# Substitutions in a nanobody directed at an Aha1-like domain

Target sequence: MSATVPSLTLVRRLRAPPARVFEAWSSAEGLAGWFGPHHTRVEAAEVDARAGGRFRVVLREDNGARHEVGGRYTEVTPGEGLAFTWAWHSAPERESRVTIRLRAVAEGTELTLTHDRFADADTAGRHRRGWTESLERLAALVEGHGA

Starting nanobody sequence: QVQLQESGGGLVAAGGSLRLSCAASGNIFSRLNMGWYRQAPGKERELVASIGSIGRTNYADSVKGRFTISRDNAKNTVYLAMASLKPEDTAVYYCAATDSRRYTVRGLEPDFYDYWGQGTQVTVSS

This is the structural model for those sequences.
């Protein structure tokens, strides 16, 4: 039997069309508007949202701490979803995988986020909390009147 | 390669209005972050307004409420509607663009923009 690999799945309903949600995930300006937990802001980002393209985000905490995360897109399907690898600069050997699926629903978009291949359950737990906060910011961005 | 061409400048009386246009060449306009900058004689080039590829806008405090930036992706054009013009708005106005694949908190500084137009003179008489 294979050992269980820690993972997380979050589902959110967003009052915005799939194309707008996709844009928020697939550009540096988009990510800068929402990416990261509550006590962070995006200081810099580079995003080449195509299969084989790379991304990098620098997050700055309110207390001044700096974190850098990056990866490579494995799937990019406009309006439908993204998949990419995920590793912090401080621990590049601890690569995980994020998958985003967007489904059109009556009042907007159902976003499903799966993040798997974590090294341990504590890491998965911290990322679940961070993604929960970050997805609240995503909802605020895309459900606001036309940014 | 992106080329930017401004139009719509000229002489206008204080209190008047002008609308600047900036046409962008190429097929990547929708991926560009765009801005309007101005430079008065003897002064540094300064931000007037910017609009990101997904529509987020920024304005200099000196123009808030008087100027409006907008973009039309179908026409590859960004606009600056200027109202309630003052003599201190007199400057050469430049259209600028950079690839939205890059972002930084200092990304509104002129050094961060890759493409610039030739400029159009706006002169506001008292």
């Amino acid at each position: 039997m294979s050992a269980t690999v820690p993972s997380l799945t979050l589902v959110r309903r967003l009052r915005a069309p799939p194309a707008r949600v996709f844009e928020a995930w697939s550009s540096a300006e988009g990510l800068a508007g929402w990416f990261g937990p509550h006590h962070t802001r995006v200081e810099a980002a580079e995003v080449d949202a195509r299969a084989g393209g790379r991304f990098r985000v620098v997050l700055r905490e309110d207390n001044g701490a700096r974190h850098e995360v990056g990866g490579r897109y494995t799937e990019v399907t406009p309006g439908e979803g993204l998949a990419f690898t995920w590793a912090w600069h401080s621990a590049p050997e601890r690569e995980s995988r994020v998958t985003i699926r967007l489904r059109a629903v009556a009042e907007g978009t159902e976003l499903t986020l799966t993040h798997d291949r974590f090294a341990d359950a504590d890491t998965a737990g911290r990322h679940r909390r961070g993604w929960t906060e970050s997805l609240e910011r995503l909802a605020a961005l895309v459900e606001g009147h036309g940014a | 390669q992106v080329q930017l061409q401004e139009s719509g400048g000229g002489l206008v009386a204080a209190g008047g209005s002008l609308r600047l246009s900036c046409a962008a060449s190429g097929n990547i306009f929708s991926r560009l972050n765009m801005g309007w900058y101005r430079q008065a004689p003897g002064k540094e080039r300064e931000l007037v307004a910017s609009i990101g590829s997904i529509g987020r806008t920024n304005y200099a405090d000196s123009v808030k409420g008087r100027f409006t930036i907008s973009r039309d992706n179908a026409k590859n054009t960004v606009y600056l509607a200027m109202a309630s013009l003052k003599p201190e708005d007199t400057a050469v106005y430049y259209c600028a663009a950079t690839d939205s694949r890059r972002y930084t908190v200092r990304g509104l500084e002129p050094d961060f923009y890759d493409y610039w137009g030739q400029g159009t003179q706006v002169t506001v008489s008292s």

The target is a Pseudomonadota protein containing an Activator of Hsp90 ATPase homologue 1/2-like C-terminal domain. The site combines a helix (A28, E29, A32) with a strand (V42 to V47), mixing small hydrophobic side chains with acidic ones. The nanobody's CDR3 runs along the strand, while CDR2 meets E29.

All structures and binding effects are computed rather than measured. Numbering is sequential along each chain, not by an antibody scheme. Every substitution is made in the binder, on the best design so far, called the baseline.

## I54L + R56P

In CDR2, I54 rests against target E29 and R56 hydrogen-bonds to its backbone. The predicted effect on binding is a reduction. The variant has no reliable placement, perhaps because proline removes a hydrogen-bond donor and constrains the loop.

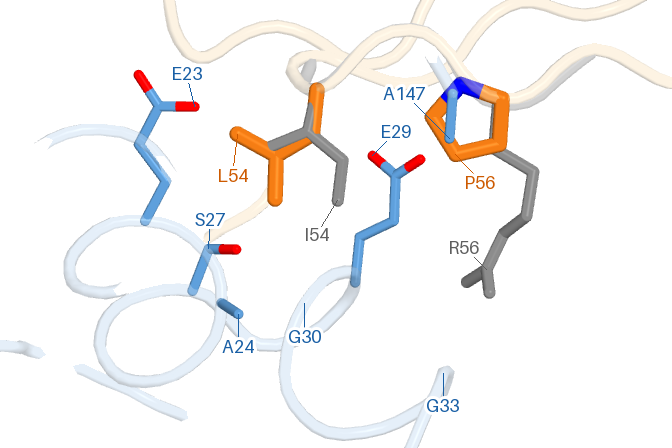
I54L + R56P on the baseline pose near target S27, E29 and G30, with old side chains gray, new ones orange and target residues blue. Here and below, any dashes link polar atoms that lie close in one sampled model; the text follows the consensus of the predictions, so the two can differ.

## G52D + R101Y

G52 in CDR2 grazes target E29, while R101 in CDR3 lies against target V47 and pairs with its backbone. The pair is predicted to leave a much poorer binder. Its position is unresolved, but adding a carboxylate and removing a positive charge plausibly suits this acidic surface badly.

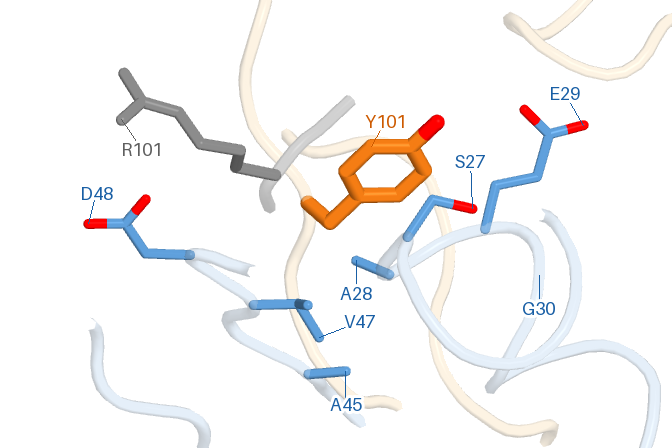
R101Y on the baseline pose near target A28, V47 and D48.

## N33Y + R102F

N33 in CDR1 skims target E29, and R102 brushes target A28, A45 and E46. In silico, the change looks like a wash. Y33 makes no lasting contact and F102 leans on E46, while I54 gains a backbone hydrogen bond to E29 and R101 reaches target D48. These additions bring no evident benefit, and the baseline stands.

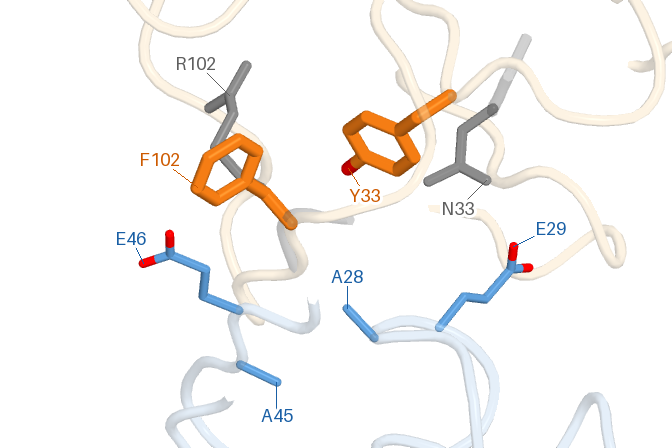
N33Y + R102F near target E29, A45 and E46.

## Y103R + T104F

Y103 covers target A28, A32, V42 and A44 and pairs with the backbone of A45; T104 hydrogen-bonds to the backbone of E43. The predicted result is a gain in binding, and the variant becomes the baseline.

The pose shifts. F104 takes over the hydrophobic patch and the A45 backbone bond, while R103 forms a salt bridge with target E46. R102 replaces R101 at target V47, S100 engages target E29, and S53 loses its bond to that residue. CDR3 seems to slide by one residue, keeping a ring on the patch while placing positive charge beside an acid.

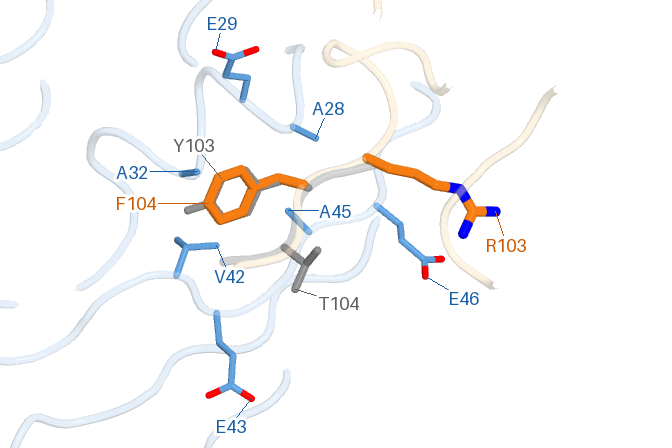
Y103R + T104F near target A28, A32, V42 and E46.

## R103Y + F104G

R103 holds the salt bridge to target E46, and F104 covers the hydrophobic patch. The modelled complex seems far more loosely bound, with no settled pose. Tyrosine served at 103 in the starting design, so the likelier problem is glycine, which offers no side chain and makes the strand-pairing segment more flexible.

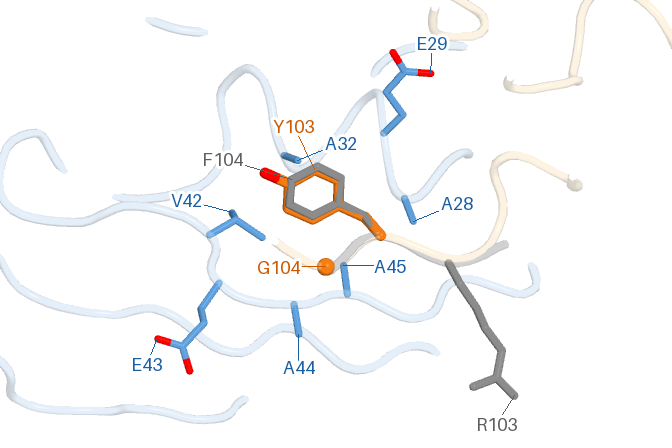
R103Y + F104G near target A28, A32, V42 and A45.

## S53N + R103F + V105I

S53 grazes target E29, V105 skims target E43 and A44, and R103 pairs with E46. Against the baseline, the predicted effect is a large reduction in binding. No dependable pose emerges. Losing the charge at 103 may contribute, but its share cannot be separated from the others.

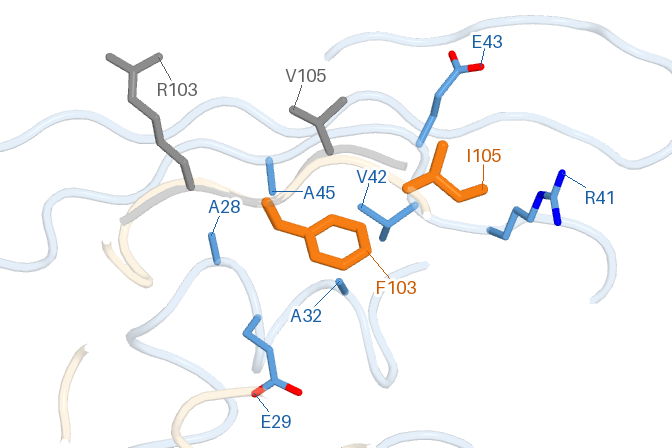
R103F + V105I near target A28, E43 and A45.

## R101S + R102Y + F112M

R101 now forms a salt bridge with target E23, rests on S27 and pairs with the backbone of A28. R102 bonds to the target's V47 backbone and D48 side chain, and F112 brushes target E46 and R56. The variant is predicted to be a poorer binder. It cannot be placed reliably, possibly because two arginines that faced acids are gone.

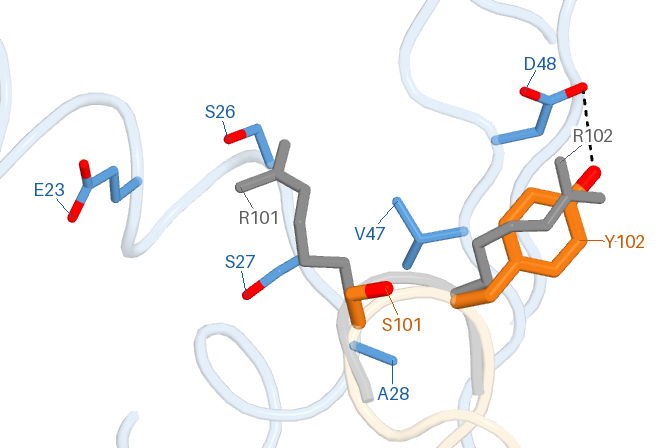
R101S + R102Y near target E23, S27, V47 and D48.

## S53R + R102K + F104L

S53 sits at the fringe of target E29, R102 spans V47 and D48, and F104 occupies the patch. The computed result looks like a major downgrade, without a trustworthy pose. Lysine preserves the charge at 102, so suspicion falls on leucine, which lacks the ring's broad face, or on the bulk added at 53.

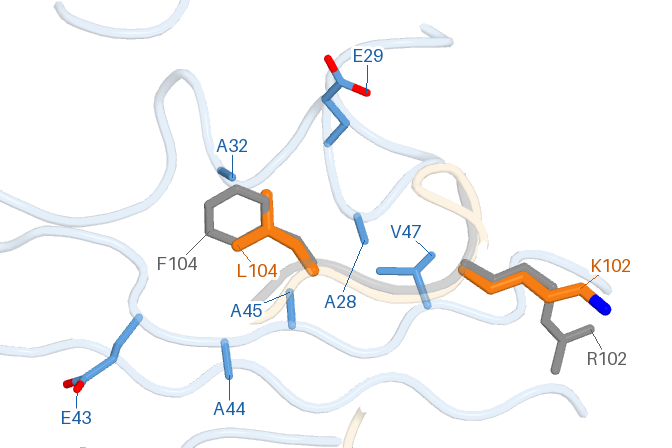
R102K + F104L near target A28, A32 and V47.

## S100H + R101E

S100 holds target E29 through backbone and side-chain contacts, and R101 reaches E23, S27 and A28. The prediction is a loss relative to the baseline. H100 still touches and hydrogen-bonds to E29 but loses the backbone pairing, and E101 has no persistent contact. Repulsion between E101 and target E23 is a likely contributor.

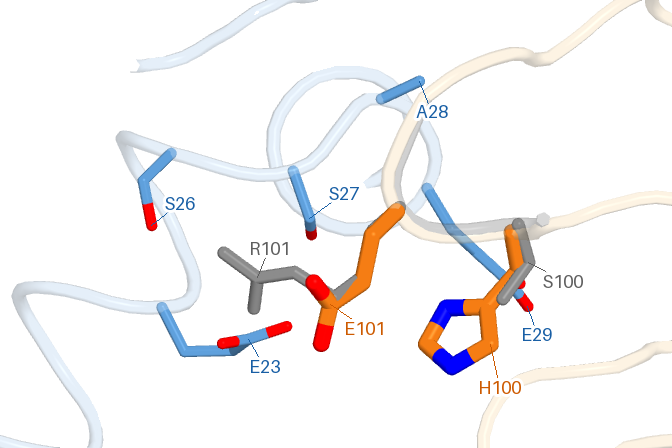
S100H + R101E near target E23, S27 and E29.

## S100F + R106L

S100 bonds to target E29. R106 lies against target R41 and E43, despite sharing R41's charge, and hydrogen-bonds to the backbones of V42 and E43. The complex is expected to be much more loosely bound, and its arrangement is uncertain. Neither new side chain can hydrogen-bond, and phenylalanine may crowd the helix.

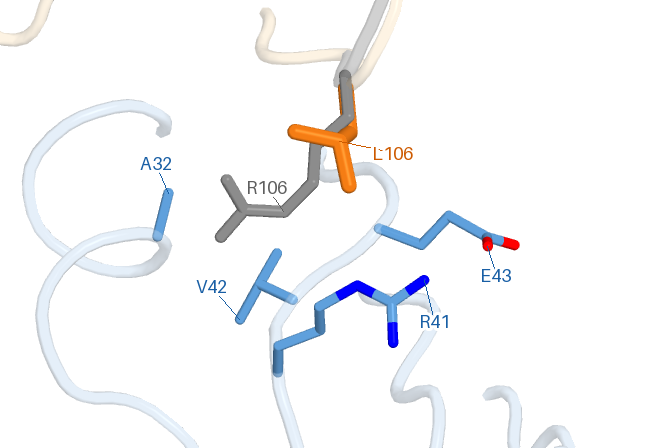
R106L near target R41, V42 and E43.

## R102Y + F112V

R102 pairs with the backbone of target V47 and forms a salt bridge with D48, while F112 is peripheral. The predicted effect on binding is neutral, so the baseline stays. Y102 keeps the V47 bond but loses D48, V112 makes no stable contact, and the bridge from R103 to target E46 disappears.

Neither bridge therefore seems essential here. Because R102Y is tolerated, the earlier loss with R101S + R102Y + F112M more probably reflects R101S.

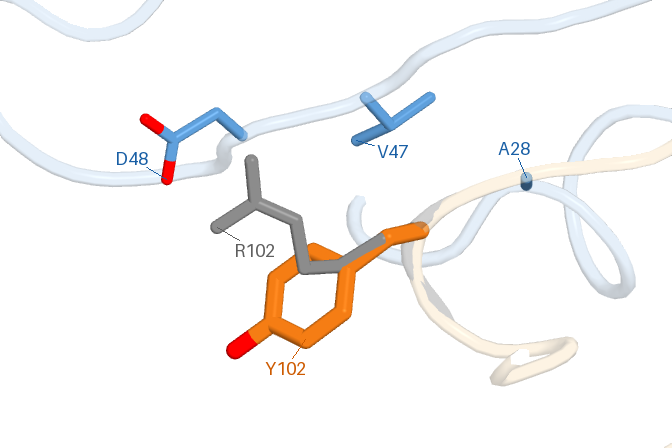
R102Y near target A28, V47 and D48.

## R102W + F104W

R102 contacts target V47 and D48, and F104 sits on target A28, A32, V42 and E43. The pair is predicted to leave a poorer binder, with no clear pose. Position 102 accepts tyrosine, so the likelier difficulty is fitting tryptophan between helix and strand at 104, although neither substitution is tested alone.

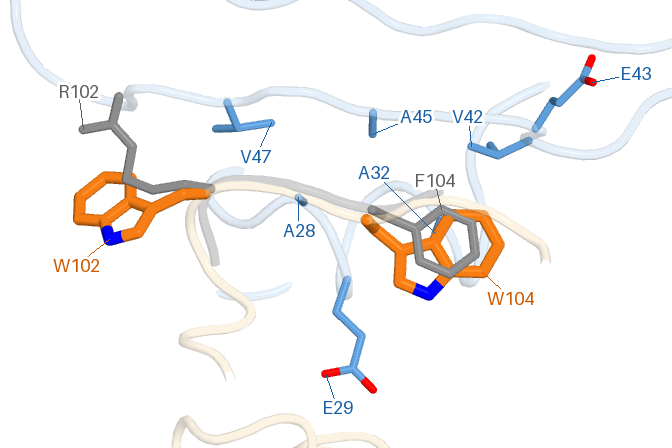
R102W + F104W near target A32, V42 and V47.

## I54R + T98S + R102I

In this baseline, I54 and T98 (CDR3) have no consistent target contact, and R102 engages V47 and D48. In silico, the variant looks like a large upgrade, and it becomes the baseline.

R54 lies against target E29 and forms a salt bridge with it. S98 stays out of contact, and I102 keeps the V47 backbone bond while giving up D48. The new charge pair is an attractive explanation, and β-branched isoleucine may favor strand pairing, but no variant separates these effects.

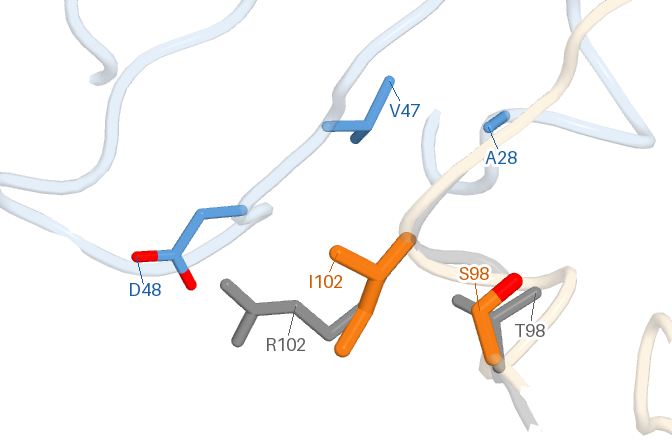
T98S + R102I near target A28, V47 and D48.

## R103F + V105D

R103 bridges to target E46, and V105 only skims E43 and A44. The predicted result is a heavy loss of binding, with no convincing placement. Removing a positive charge and introducing aspartate near target E43 probably makes the loop less compatible with the acidic strand.

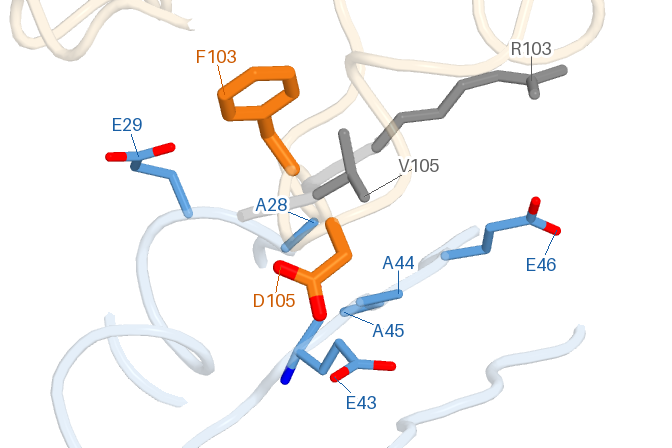
R103F + V105D on the baseline pose near target E43, A44 and E46.

## R103S + F104P

R103 pairs with target E46, while F104 covers the patch and bonds to the backbone of A45. The modelled complex seems far more loosely bound and has no defined pose. Proline lacks both the aromatic ring and the backbone NH used in strand pairing, and serine cannot replace the salt bridge.

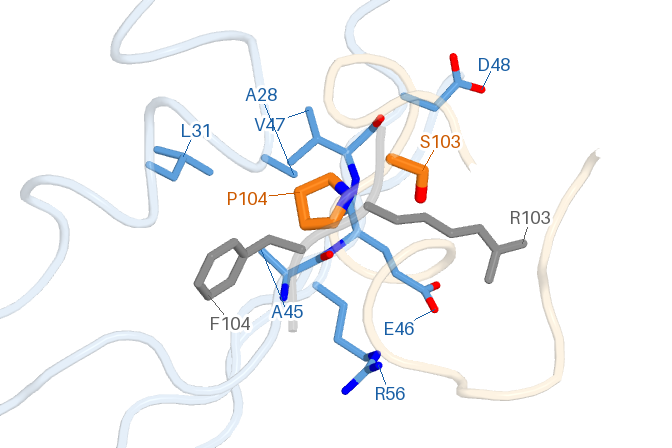
R103S + F104P on the baseline pose near target A28, A45 and E46.

## The resulting design

The best design carries I54R + T98S + R102I + Y103R + T104F. It is predicted to bind far better than the starting nanobody, with a confidently modelled interface.

Final sequence: QVQLQESGGGLVAAGGSLRLSCAASGNIFSRLNMGWYRQAPGKERELVASIGSRGRTNYADSVKGRFTISRDNAKNTVYLAMASLKPEDTAVYYCAASDSRIRFVRGLEPDFYDYWGQGTQVTVSS

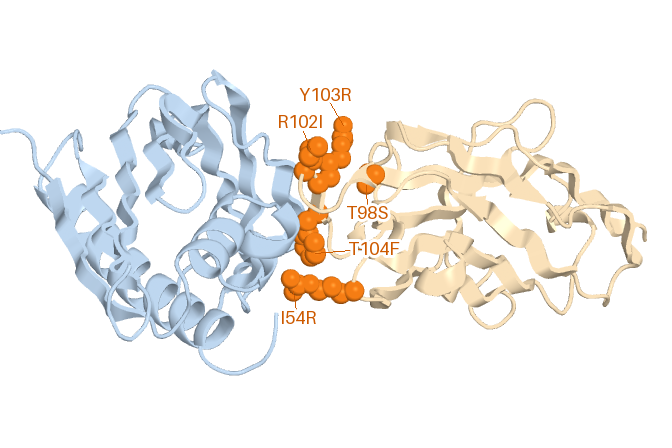
The final complex, with the target pale blue, the binder pale orange and side chains that differ from the start as orange spheres.

## What the target asks of a binder

The predictions favor a CDR3 that pairs with the target strand, through binder positions 102, 104 and 106 to target V47, A45 and E43. At its center, phenylalanine at 104 covers target A28, A32, V42 and A44. Position 102 seems to matter chiefly for its backbone, accepting arginine, tyrosine or isoleucine.

Around this core, the predictions favor arginines facing acids: binder R54 to target E29, R101 to E23 and R103 to E46, although the last bridge can lapse without evident cost. They also favor keeping the small S100 against E29 and R106 beside V42 and E43.

The changes to avoid are acidic residues at 52, 101 or 105, bulky residues at 100, proline at 56, and replacement of R101, R103 or R106. Variants with glycine, leucine, tryptophan or proline at 104 are likewise all predicted to bind worse. Because every trial combines substitutions, these single-position preferences remain inferences.